# Varying a minibinder against a DUF3630 family protein

The binder covers a largely hydrophobic surface on a DUF3630 family protein from Burkholderiaceae. Strands form the floor of this site, with a lysine-rich helix on one side and a helix bearing aromatic and aliphatic side chains on the other.

Target sequence: MDHPLYKLLKKLDEKRLYYSLSRHRSDTILVSVTLVGMRVEVDVFDDGRMDVSCFRGDESVEGFEDLAYALIAEYGD

Starting binder, 94 residues: SEAFFESMSKEEAEQYQKLMILFLELIKDAGEEGGVPEGRRAAEALGQHVPYLAKAAKKHGIDTTEMRQAFLEALVAVGISEKEAQRMVDENMN

The two are predicted to dock like this:
């Protein structure tokens, strides 16, 4: 069973969306997706949890926090 | 927020629709694998973004057929009956 990071990256590639990967914390990988007029940051945790933040210019766009719960997959054991 | 979606350009709406379809497909795949631990929370999250994006896309004349189908499939995959999922899609994406 693939870690959700790899599923996310595969779909980003399929949709031809530009992204970069970076690491700023030991338990996460940051996937930064560049869109027209905004940036989307997906923090992918080692337990498979994802937190989504969207930014327009320098300001965060509220209302995206709940998507993280929809993207959580069970990767136990 | 609603204001964010209302201010979108056509290009922004096209790109965000691609991203929304991606998230819906991830949710569908997780649900089919039996790995969506909070079906109600997943339905609530889907319901917060898709309707506003669909409204913005329609305002710009952007085809929403693929997003509509992805929304329906994701709802079914997280355990919502097909009949209820169709009703939610119709109510949110008219």
């Amino acid at each position: 069973m693939d870690h959700p990071l790899y599923k996310l990256l595969k779909k980003l590639d399929e949709k031809r969306l530009y992204y970069s990967l970076s690491r700023h914390r030991s338990d996460t990988i940051l996937v930064s997706v560049t869109l027209v007029g905004m940036r989307v940051e997906v923090d992918v945790f080692d337990d498979g949890r994802m937190d989504v933040s969207c930014f327009r210019g320098d300001e965060s766009v509220e209302g995206f926090e709940d998507l993280a719960y929809a993207l959580i997959a069970e990767y136990g054991d | 927020s609603e204001a964010f979606f209302e201010s979108m350009s056509k290009e922004e709406a096209e790109q965000y629709q691609k991203l929304m379809i991606l998230f819906l497909e991830l949710i569908k795949d997780a649900g089919e694998e039996g790995g969506v631990p909070e079906g109600r929370r997943a339905a609530e999250a889907l319901g917060q973004h898709v309707p506003y994006l669909a409204k913005a896309a329609k305002k710009h004349g952007i085809d929403t057929t693929e997003m509509r189908q992805a929304f329906l499939e994701a709802l079914v995959a997280v355990g919502i009956s097909e009949k209820e999922a169709q009703r939610m899609v119709d109510e949110n994406m008219n």

The binder's second helix makes most of the contacts, reaching from target V36 across V40 to K7, K11 and K15. Its first helix meets target M38, R56 and F64, and its third lies along target G63 to A70.

All structures and binding outcomes here are computed predictions, not measurements. Each mutant is built on the running best, initially the starting binder, and every mutation is in the binder.

## Mutant 1

R to E at position 41 with Q to K at position 86 gives no predicted change from the running best, and neither is kept. Binder R41 packs against target Y69, a contact that glutamate gives up, so it seems dispensable. Position 86 makes no lasting contact either way.

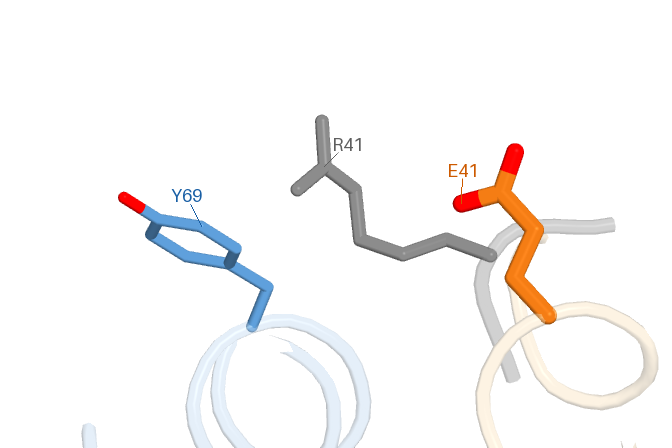
R to E at position 41 beside target Y69, with the old side chain gray, the new one orange and the target blue. Here and below, any dashes link polar atoms that lie close in one sampled model; some don't hold up in repeat predictions, and the text doesn't count them.

## Mutant 2

The variant with E to Q at position 12 and Y to M at position 16 looks, as modelled, like a better binder and becomes the running best. Position 12 trades a salt bridge with target R56 for a hydrogen bond to the target V36 backbone and packing on M38. Glutamine can donate a hydrogen bond where glutamate cannot, which may help. Binder M16 retains tyrosine's contacts with target M38 and F64, and the credit cannot be divided.

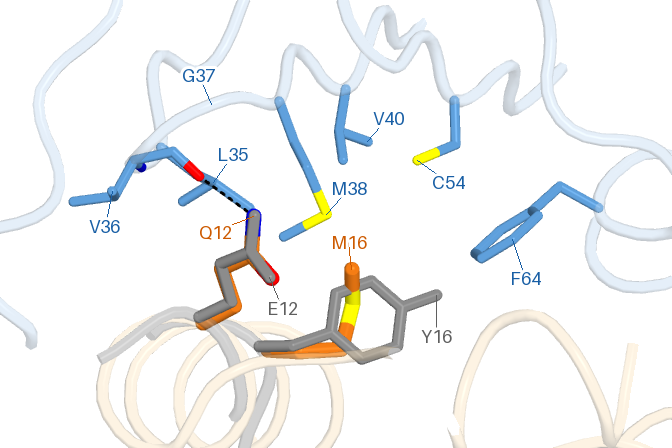
E to Q at position 12 and Y to M at position 16, near target V36, M38 and F64.

## Mutant 3

With K to F at position 18 and L to M at position 22, predicted recognition of the target is poorer. Binder F18 adds target K15 to its L17 contact, and binder M22 additionally reaches target L8, but binder L19 loses target L17. The new packing may come at a neighbour's expense.

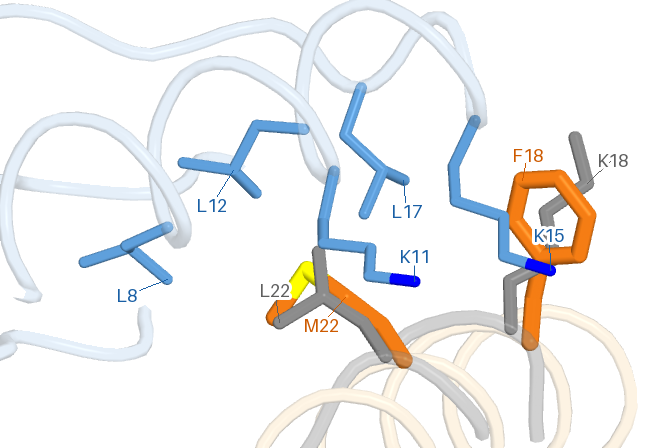
K to F at position 18 and L to M at position 22, near target L8, K15 and L17.

## Mutant 4

For the binder carrying F to Y at position 5, computed association is favored over the running best, and the mutation is kept. Either ring only grazes target F64. Binder P37 gains packing on target I72, and binder H49 on target F64, but the local contacts do not explain the gain.

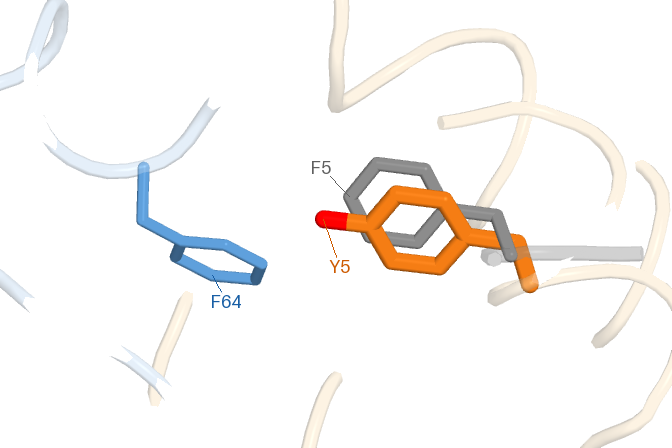
F to Y at position 5, beside target F64.

## Mutant 5

With H to Y at position 49, the binder is predicted to underperform the running best. Histidine hydrogen-bonds to the target G63 backbone and rests against target F64 and L67. Tyrosine instead packs on target G63 and D66 and bonds to D66, apparently a poor exchange.

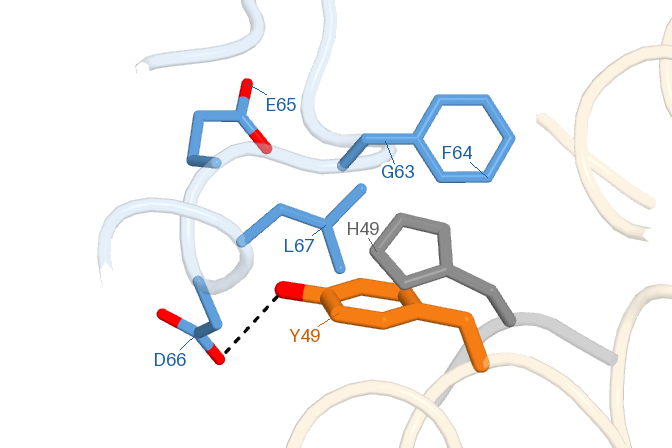
H to Y at position 49, beside target G63 through L67.

## Mutant 6

Should Q to L at position 12 and E to R at position 25 be adopted, the target is expected to be held far more weakly. Leucine cannot make the hydrogen bond to target V36. Arginine forfeits salt bridges with target K11 and K15 and places positive charge near K15. Either loss could matter.

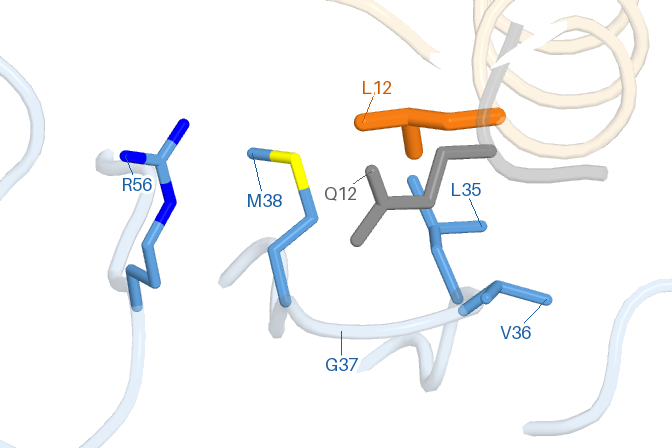
Q to L at position 12, near target L35, V36 and M38.

## Mutant 7

F to R at position 4 with L to M at position 26 is a predicted regression. Binder R4 keeps a backbone hydrogen bond to target R56 but loses the ring's packing on target M38, R56, V61 and F64, a plausible cost. Binder M26 changes less, exchanging target L71 for M50.

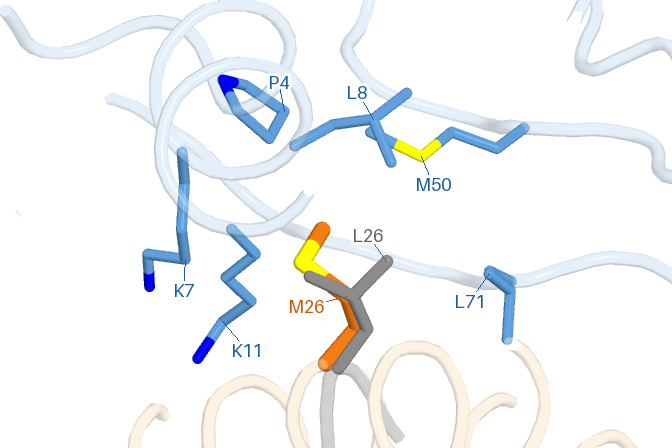
L to M at position 26, among target K7, L8, K11, M50 and L71.

## Mutant 8

The variant with F to Y at position 4 and E to N at position 25 looks like a far worse binder in the prediction. Tyrosine preserves the ring's packing, though the backbone bond to target R56 disappears. Neutral asparagine still touches target K11 but forms no salt bridge with K11 or K15, which may account for part of the drop.

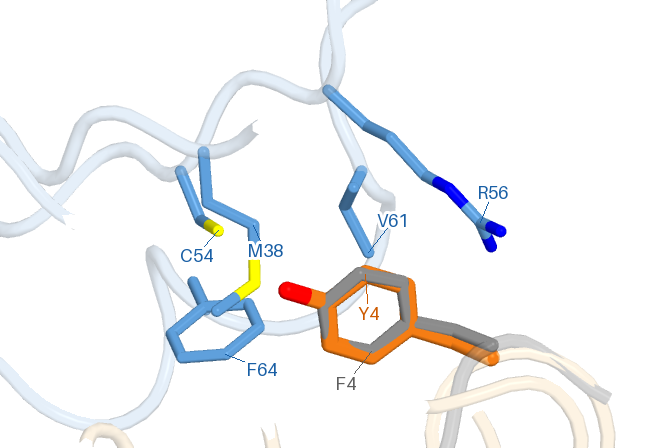
F to Y at position 4, among target M38, R56, V61 and F64.

## Mutant 9

With F to W at position 4 and A to V at position 30, modelled recognition is poorer. Tryptophan reaches target C54 but leaves V61 and F64, suggesting that the larger ring fits differently. Position 30 loses a faint contact with target I72, and binder Q12, L19 and F23 each shed some packing.

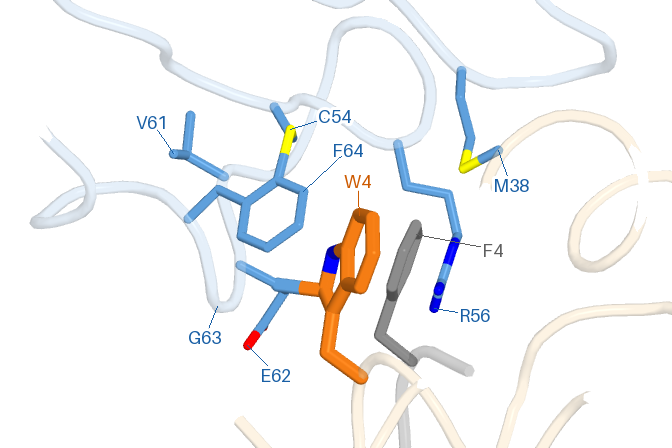
F to W at position 4, near target M38, C54, R56, V61 and F64.

## Mutant 10

For the binder carrying A to R at position 45 and H to Y at position 49, association is predicted to be disfavored. Arginine gains a hydrogen bond to the target D66 backbone, but both positions lose target L67. Tyrosine again lacks the bond to target G63, and arginine does not rescue it.

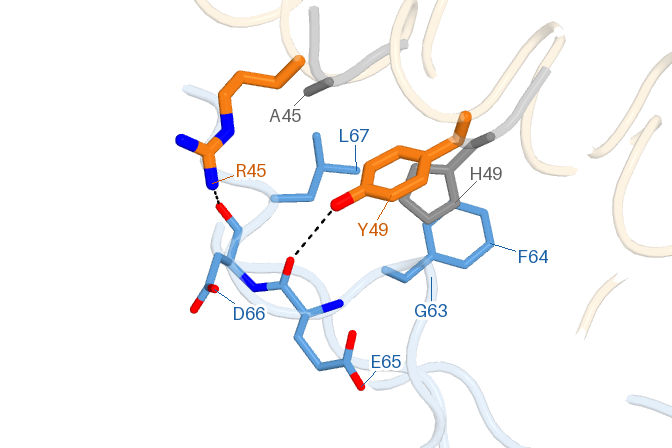
A to R at position 45 and H to Y at position 49, beside target G63 through L67.

## Mutant 11

With Q to Y at position 12, the modelled binder falls far short of the running best. Tyrosine packs against target V36, G37 and M38 but lacks the bond to the V36 backbone. This lone mutation suggests that a bulky ring cannot replace a well-placed amide here.

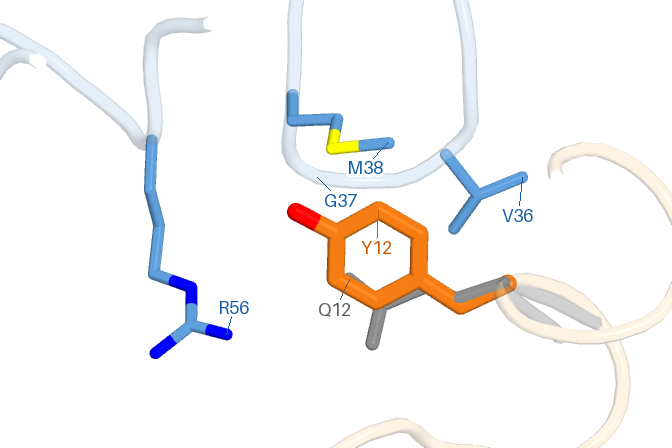
Q to Y at position 12, near target V36, G37 and M38.

## Mutant 12

Should Q to I at position 12 and H to D at position 49 be adopted, a weaker hold is expected. Isoleucine retains only target M38. Aspartate keeps target F64, loses L67 and bonds to the backbone of E65 instead of G63. Both original hydrogen bonds vanish, so either mutation may be responsible.

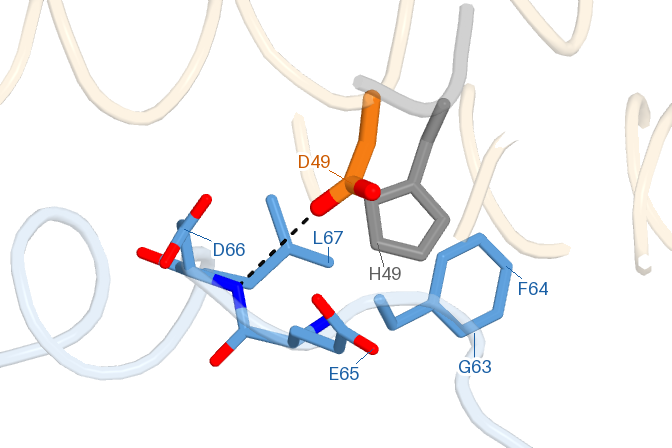
H to D at position 49, beside target G63 through L67.

## Mutant 13

L to V at position 22 with L to M at position 46 is a predicted improvement, and both are carried forward. The smaller valine still meets target K11, L12 and K15, while position 46 loses a marginal contact with target L67. Binder E66 takes over the salt bridge to target K15 from binder E25, which now lies near the like-charged target E14. These shifts offer no clear explanation.

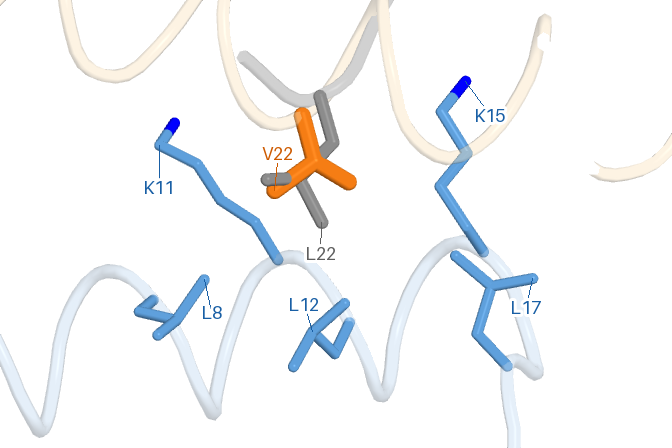
L to V at position 22, near target K11, L12 and K15.

## Mutant 14

The variant with L to K at position 26 and E to V at position 38 looks, as computed, like a worse binder. Lysine keeps target M50 and L71 but loses K7, L8 and K11, and its charge probably suits this lysine-flanked hydrophobic patch poorly. Binder V38, in a loop, merely brushes target Y69.

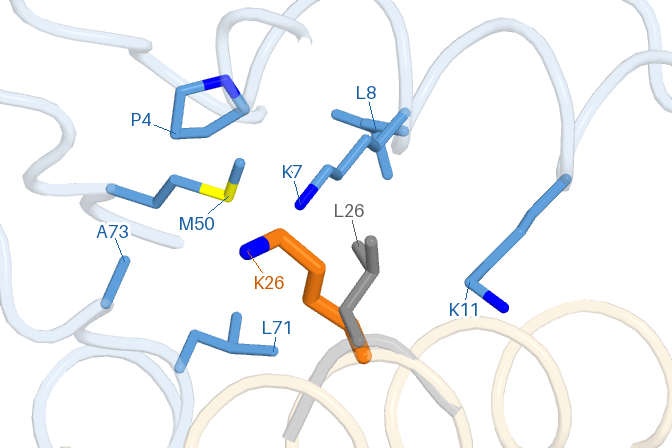
L to K at position 26, among target K7, L8, K11, M50 and L71.

## Mutant 15

With E to M at position 11 and E to V at position 33, predicted recognition is essentially unchanged, and the running best stays. Methionine firms up a slight contact with target V36, while valine removes the salt bridge to target K7. The effects may cancel, or both may be small.

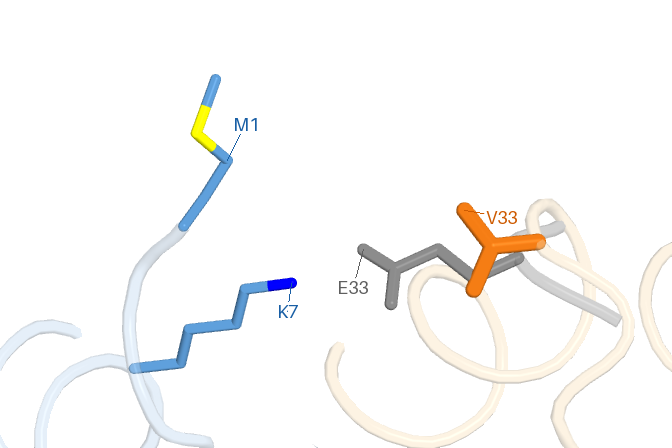
E to V at position 33, near target M1 and K7.

## Mutant 16

For the binder carrying V to L at position 22 and I to V at position 27, computed association is on par with the running best, so neither is kept. Leucine meets the same target residues as valine, and binder V27 keeps target A70 but loses L71. Valine at position 22 therefore seems not to be essential.

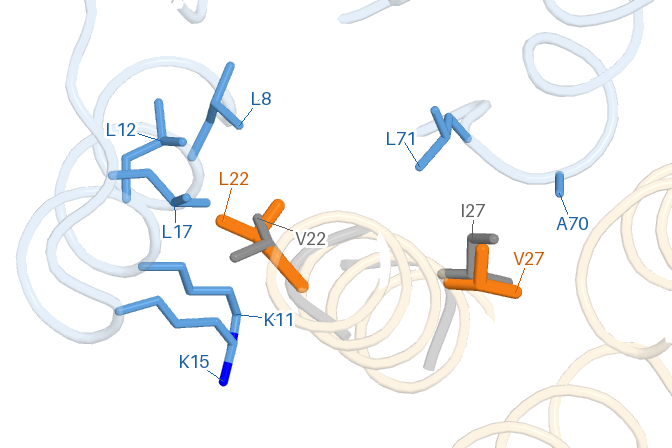
V to L at position 22 and I to V at position 27, near target K11, L12, K15, A70 and L71.

## Mutant 17

With Y to F at position 5 and G to R at position 35, the binder is predicted to trail the running best. Phenylalanine packs against target F64 but undoes an earlier favorable mutation. Arginine, in a loop, gains target A73 and a backbone bond with target E74, yet its charge sits near target K7. Both mutations could contribute.

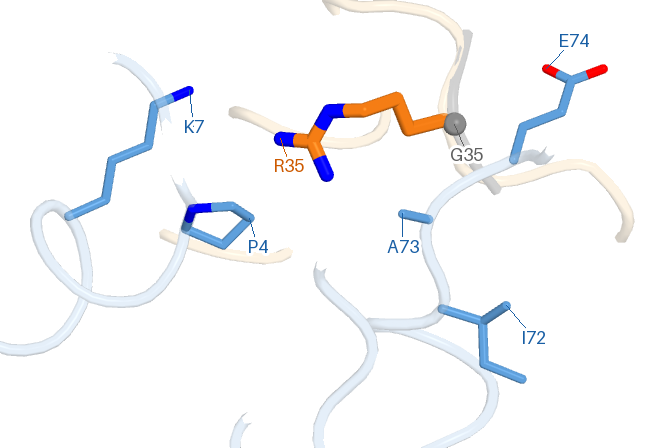
G to R at position 35, near target K7, A73 and E74.

## Mutant 18

Should Q to Y at position 15 be adopted, the target is expected to be held about equally tightly, and the running best stands. Glutamine's packing on target L35 and bond to the V36 backbone give way to packing on V36. Binder M16 picks up target L35, perhaps compensating.

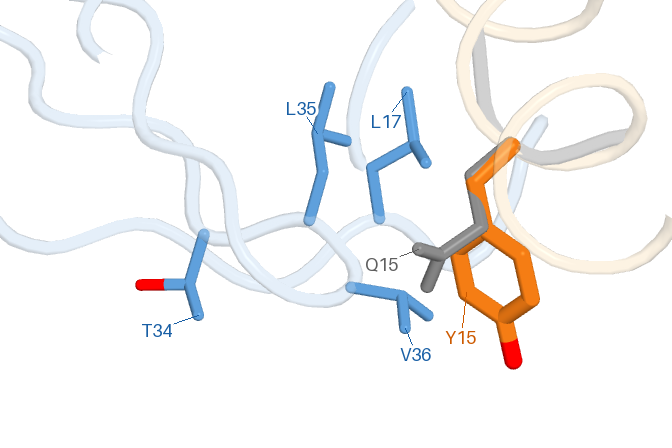
Q to Y at position 15, near target L35 and V36.

## Mutant 19

L to Y at position 19 is a large predicted regression. Leucine sits against target L17, V33 and V40, and tyrosine keeps only the valines. A bigger ring with a polar hydroxyl probably fits this hydrophobic floor badly.

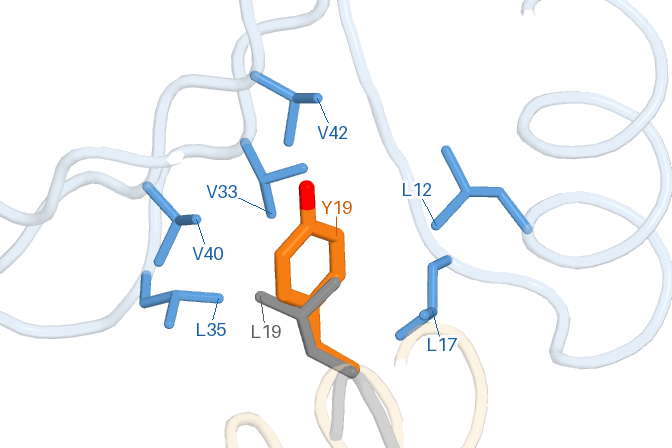
L to Y at position 19, among target L17, V33 and V40.

## What the predictions favor

The overall best is mutant 13, predicted to bind far better than the start. It carries F to Y at position 5, E to Q at 12, Y to M at 16, L to V at 22 and L to M at 46.

Final sequence: SEAFYESMSKEQAEQMQKLMIVFLELIKDAGEEGGVPEGRRAAEAMGQHVPYLAKAAKKHGIDTTEMRQAFLEALVAVGISEKEAQRMVDENMN

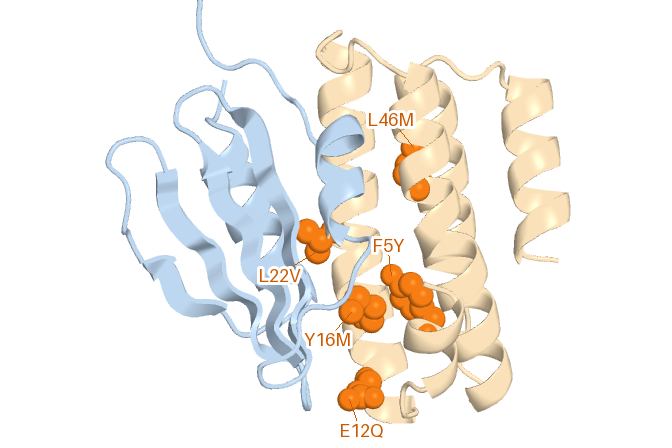
The final complex, with the target pale blue, the binder pale orange and side chains that differ from the start as orange spheres.

The predictions favor a hydrophobic binder face with closely fitting side chains: L19 over target V33 and V40, valine or leucine at 22 against target L12, and L26 between target L8 and L71. Binder F4 and M16 cover target M38 and F64. Binder F23 also packs centrally but is never varied, and tyrosine is preferred at 5 for unclear reasons.

Around this core, they favor polar side chains that bond to the target backbone, namely binder Q12 to target V36 and binder H49 to target G63. An acid at binder position 25, facing target K11, also appears useful, although it is only changed in pairs. Binder positions 11, 15, 33 and 41 look more tolerant.

The clearest choices to avoid are tyrosines at binder positions 12, 19 and 49. Paired mutations also argue, less firmly, against replacing binder F4, putting aliphatic residues at 12, or bringing positive charge toward the target's lysine-rich helix.